Designing a minibinder against the thioesterase FadM

How does a small protein cover a surface that is oily in some places, charged in others, and crossed by an exposed strand edge? Nonpolar side chains need partners that fit, while charges and backbone groups need something to replace the water they give up. This site on FadM, a long-chain acyl-CoA thioesterase from Pseudoalteromonas, poses these problems together.

The target sequence: MPDKQQFLERFPHACEIKVAWGDMDALQHVNNSMYFKYFEIARIDFFAQAGLFDRLEAEKIGPVLADNYCKYKRPVTFPDTLLIGVSVSEIAEAGFMTHYTVFSCAQKAIVTEGQARVVMFDFKTSQKAPLSDTLRTFLHANEKG

The starting minibinder, 63 residues long: NSILDDYPYVSMFMYSKDEEKQKRMLEVFKDIVKNLPEDITGHLYPVYFNGKFIGYKLELKKN

Every structure here is a prediction, and every effect on binding is computed from the modelled interface rather than measured.

At the outset, the binder's first strand pairs with the target strand at L65, and its helix lies against target L56 and E57. Its N-terminal loop reaches target F121 and K128, while its other strands meet the target helix bearing E40 and I41. Each mutant is made from the best design so far, the incumbent, and compared with it.

1. What happens with N1G, which strips the side chain from the binder's first residue, an asparagine making a backbone hydrogen bond with target Q127? The mutation is computed to be neutral, so the starting design remains the incumbent. Glycine only grazes Q127, which suggests that this bond at the tip of the chain contributes little.

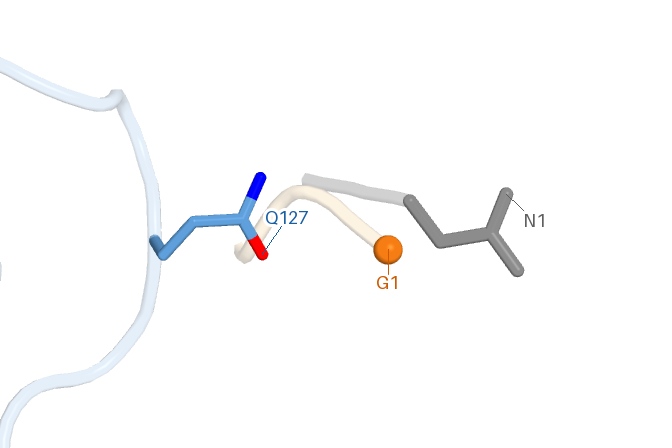
N1G beside target Q127, with the old side chain in gray, the new residue in orange and the target in blue. Dashes in these pictures mark polar contacts in a single prediction; the description keeps to bonds found in a majority of the models.

2. Binder M14, in the first strand, rests against target F53 and L56; how does M14F fare? It is computed to be favorable and becomes the incumbent. The ring keeps F53 but not L56, while binder V10 gains contact with target L65 and binder Y7 with target R117. A rigid aromatic neighbor may suit F53 better than a flexible methionine does, although the shifts elsewhere could also contribute.

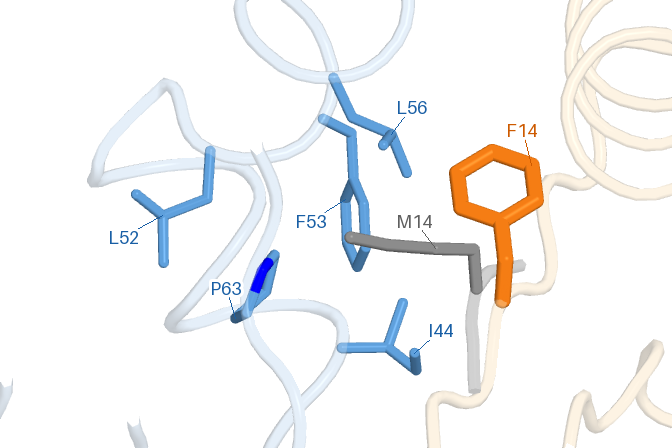
M14F with target I44, L52, F53, L56 and P63.

3. What of S11P, where the binder's serine shares a backbone hydrogen bond with target L65? This mutation is computed to be unfavorable, and serine stays. Proline loses the bond and scarcely reaches target V64 and L65, and binder V10 also comes away from L65. With no amide hydrogen and a ring crowding its backbone, proline probably disturbs the close fit between the strands.

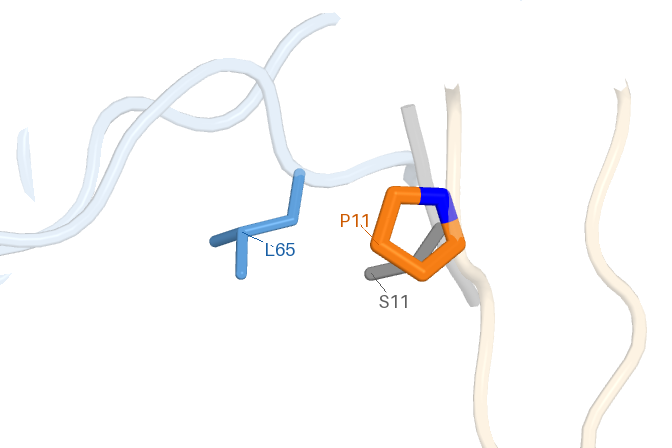
S11P next to target L65.

4. Does L4F matter, given that this leucine in the binder's N-terminal loop has no lasting contact with the target? The change is computed to be favorable, and the mutant takes over as incumbent. F4 now lies against target F121, and neighboring binder I3 gains contact with target S126 and Q127. The larger ring plausibly spans a gap that leucine leaves open and helps seat the loop.

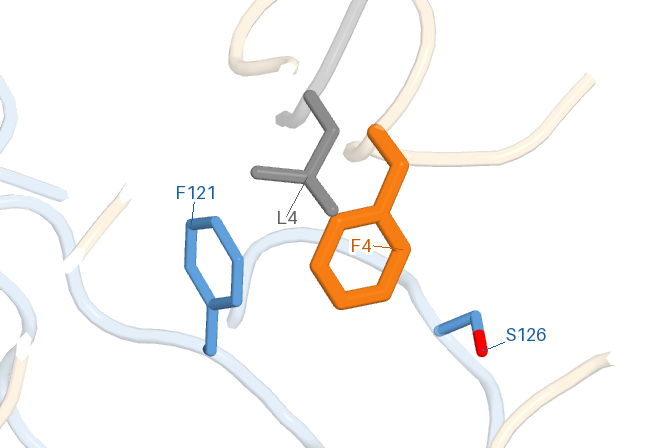
L4F with target F121 and S126.

5. Next door, binder I3 touches target F121, S126, Q127 and K128 and forms a backbone hydrogen bond with S126, so what does I3F do? Its computed effect is about neutral, and the incumbent keeps isoleucine. Phenylalanine holds on to F121 and K128 and adds target V119, but gives up S126 and Q127. The new nonpolar contact may roughly repay what is lost.

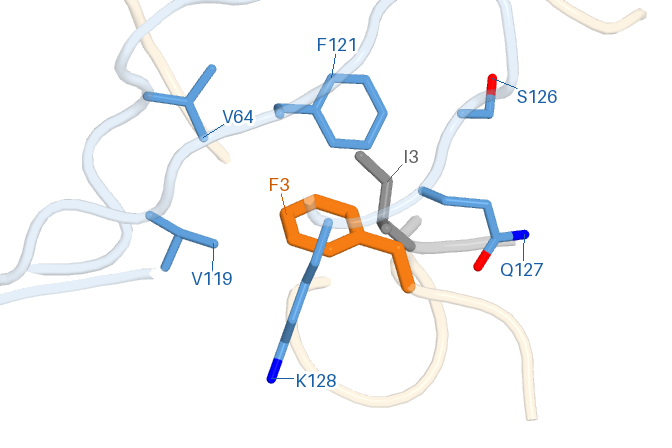
I3F among target V119, F121, S126, Q127 and K128.

6. In the binder's helix, M25 leans on target F53 and L56; what follows from M25L? The substitution is computed to be unfavorable and is set aside. Leucine touches target L56 and E57 but no longer F53. Since both side chains are nonpolar and similar in size, shape is the likely issue, with leucine's forked end apparently fitting less well beside the F53 ring.

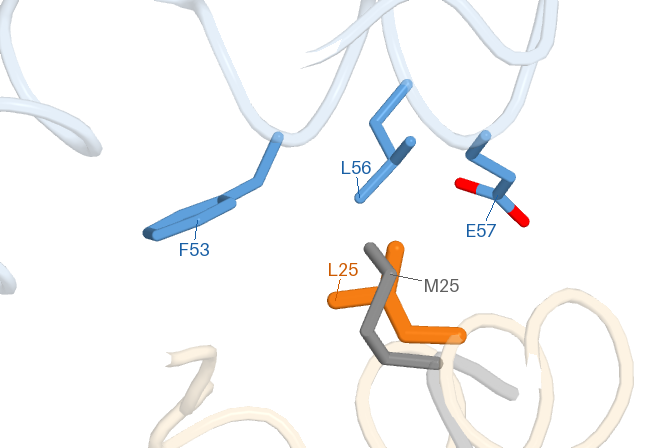
M25L facing target F53, L56 and E57.

7. Binder M12 extends from the first strand to target L56, P63, V64 and F123. How does the interface respond to M12S? The response is computed to be unfavorable, so methionine is retained. Serine makes a hydrogen bond to the backbone of P63 but loses the nonpolar packing. That bond probably cannot pay for leaving a hydrophobic hollow unfilled.

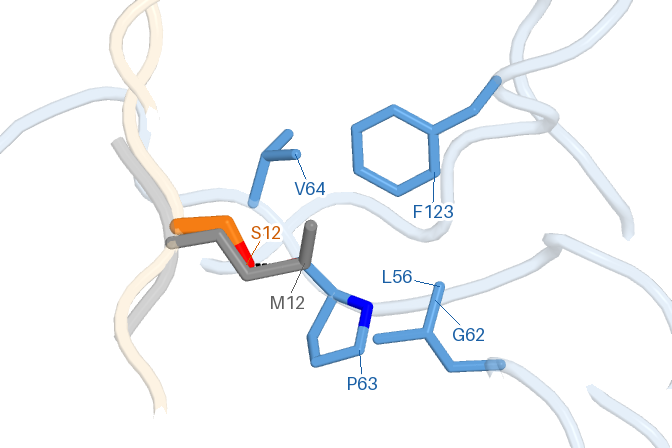
M12S with target L56, G62, P63, V64 and F123.

8. What does I32T bring to the binder's helix, where isoleucine meets target F123? It is computed to be unfavorable, and the incumbent stands. Threonine makes only glancing contact with F123. It branches as isoleucine does, but is shorter and carries a hydroxyl, so it presumably offers the aromatic ring too little nonpolar surface.

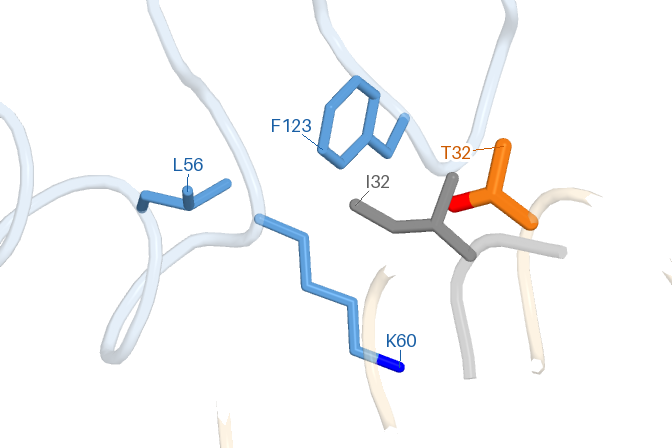
I32T near target L56, K60 and F123.

9. Binder F13, in the first strand, lies across target E40 and I44; what is the effect of adding a hydroxyl through F13Y? The addition is computed to be unfavorable and is not kept. Tyrosine preserves both contacts and hydrogen bonds to E40, as binder Y15 now does too. However, binder K57 loses its salt bridge to E40, and binder I54 parts from target I41. The enlarged side chain seems to rearrange its surroundings at a cost that the new bonds do not cover.

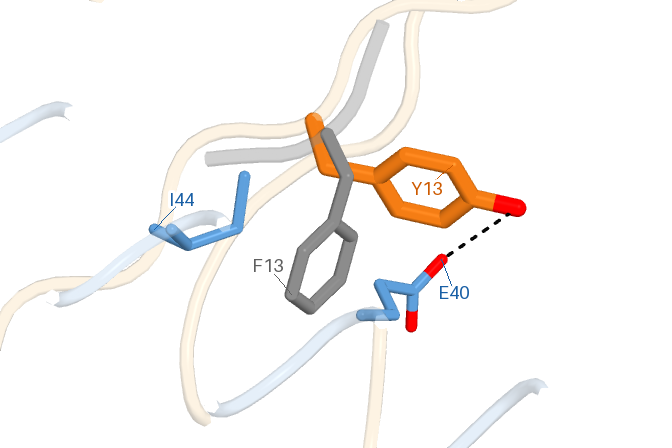
F13Y against target E40 and I44.

10. In a loop between the binder's later strands, N50 hydrogen bonds to target D23. Where does N50H leave the design? This mutation is computed to be favorable, giving a new incumbent. Histidine still bonds to D23 and also nestles against that residue and target A20. The likely advantage is that its ring supplies packing surface while preserving the polar interaction.

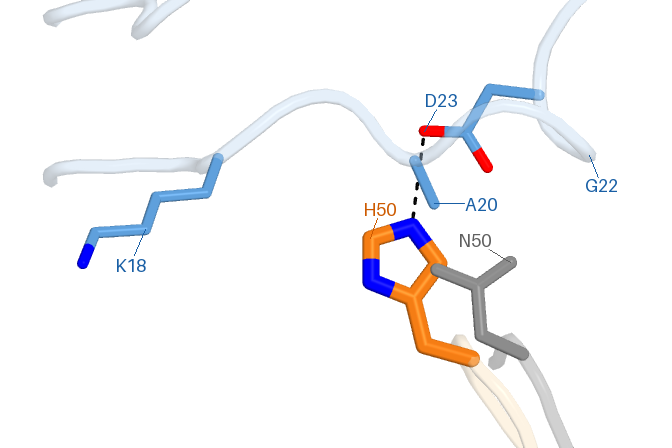
N50H with target K18, A20, G22 and D23.

11. How does M25I turn out, back at the binder methionine that touches target F53 and L56? It is computed to be favorable and is carried forward. Isoleucine itself contacts only F53, but binder F14 now reaches target F47, L52 and L56. Unlike leucine, isoleucine keeps the F53 contact, and its shape may let F14 settle further into the hydrophobic patch. A mutation can thus act through a neighbor.

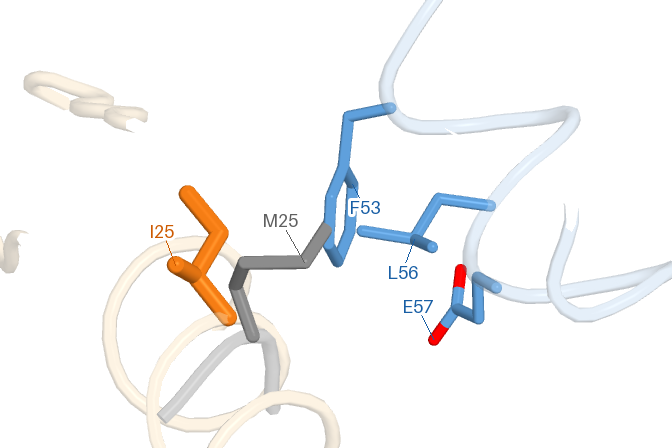
M25I facing target F53, L56 and E57.

12. What comes of S11F, which puts a large ring on the binder residue whose backbone pairs with target L65? The result is computed to be unfavorable, leaving the incumbent unchanged. The backbone hydrogen bond survives, yet binder V10 loses L65 and binder I3 slips from target S126 and Q127. Keeping the bond is evidently not enough, and bulk here may unsettle the packing around the paired strands.

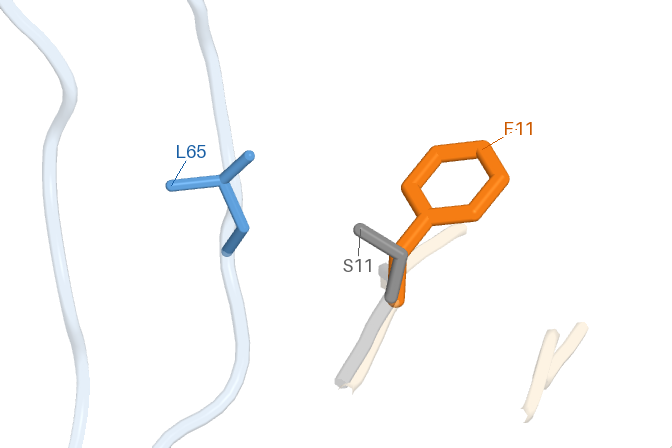
S11F next to target L65.

13. In the incumbent, binder M12 sits among target L56, G62, P63 and F123; what does the small, nonpolar replacement M12A do? It is computed to be unfavorable and is dropped. Alanine hardly reaches target P63, V64 or F123. Taken with the serine mutant, this suggests that the position needs enough length to fill the space, whatever the polarity of a shorter substitute.

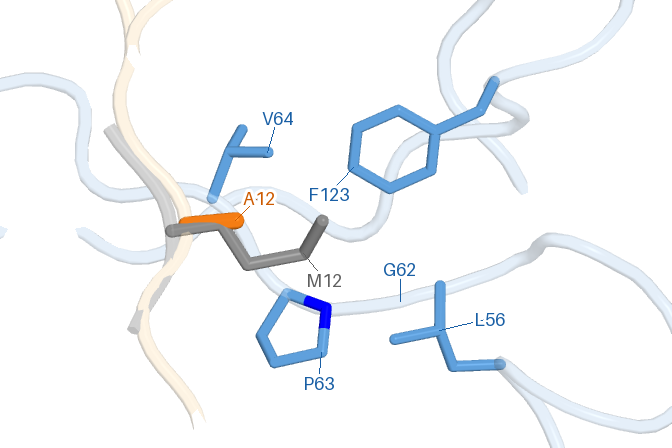
M12A with target L56, G62, P63, V64 and F123.

14. And S11M, with a flexible chain replacing the binder serine that pairs with target L65? This mutant is computed to be unfavorable, so S11 remains. The backbone bond persists, but binder V10 again loses contact with L65. Proline, phenylalanine and methionine all share that loss, which supports the inference that a small residue lets this stretch of strand lie properly.

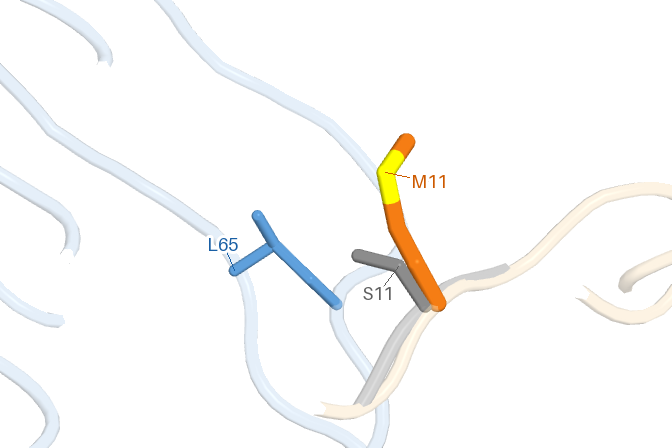
S11M next to target L65.

15. Binder I3 lies along target F121, S126, Q127 and K128; what happens when I3E introduces a negative charge? The mutation is computed to be unfavorable, and isoleucine stays. Glutamate keeps the same partners and the backbone bond to S126, but forms no salt bridge with K128. Its own contacts therefore do not explain the outcome. Since phenylalanine is tolerated here, the cost may lie in partly burying a charge beside F121.

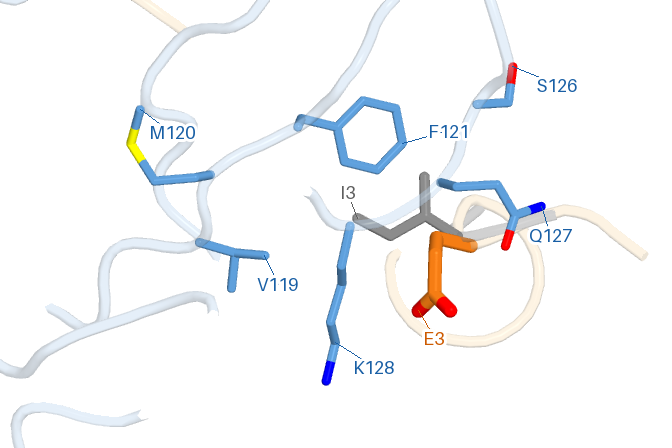
I3E among target V119, F121, S126, Q127 and K128.

16. How does F13W compare with the binder's phenylalanine, which rests on target E40 and I44? The larger ring is computed to be unfavorable, and the incumbent holds. Tryptophan keeps both partners and adds target K37, but binder V47 loses K37, binder F14 loses target F47, and binder Y15 loses I44. As with tyrosine, extra size appears to win contact at the expense of the neighbors.

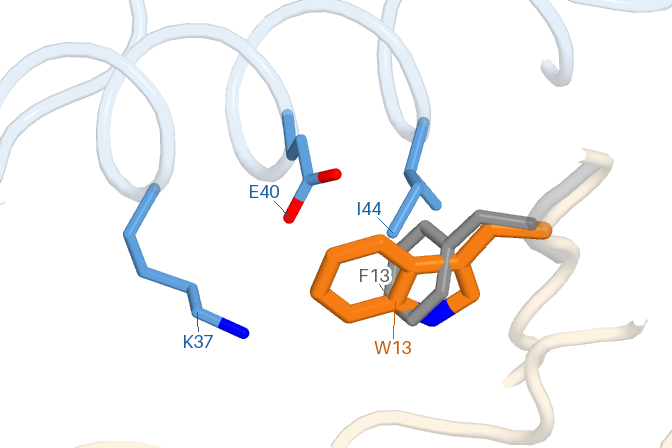
F13W against target K37, E40 and I44.

The best design overall is the mutant from step 11, which carries L4F, M14F, M25I and N50H. Together these mutations are computed to be strongly favorable relative to the start, and the interface is predicted with confidence.

Its sequence: NSIFDDYPYVSMFFYSKDEEKQKRILEVFKDIVKNLPEDITGHLYPVYFHGKFIGYKLELKKN

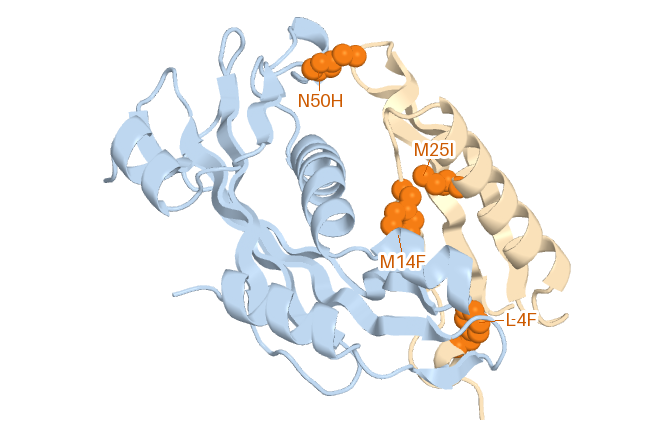
The whole final complex, with the target in pale blue, the binder in pale orange and the side chains changed from the start as orange spheres.

What, then, does this target want from a binder? The predictions favor a strand paired with target L65, with a small serine at binder position 11 and substantial nonpolar side chains following it. Binder M12 fills the space between target L56, P63 and F123, binder F13 covers target E40 and I44, and binder F14 occupies the patch formed by target F47, L52, F53 and L56. From the binder's helix, isoleucines at positions 25 and 32 meet target F53 and F123, respectively.

Toward the margins, the predictions favor a nonpolar residue at binder position 3 and an aromatic one at position 4, both against target F121, and a histidine at position 50 that combines packing with a hydrogen bond to target D23. Salt bridges from binder R24 to target E57 and from binder K57 to target E40 are present in the final model, though no mutant tests them directly.

The changes to avoid, on the same computed evidence, are proline or bulk at binder position 11, short side chains at 12, rings larger than phenylalanine at 13, leucine at 25, threonine at 32 and a negative charge at 3. Here an added hydrogen bond or contact does not by itself improve predicted binding, because it has to be weighed against what the surrounding residues give up.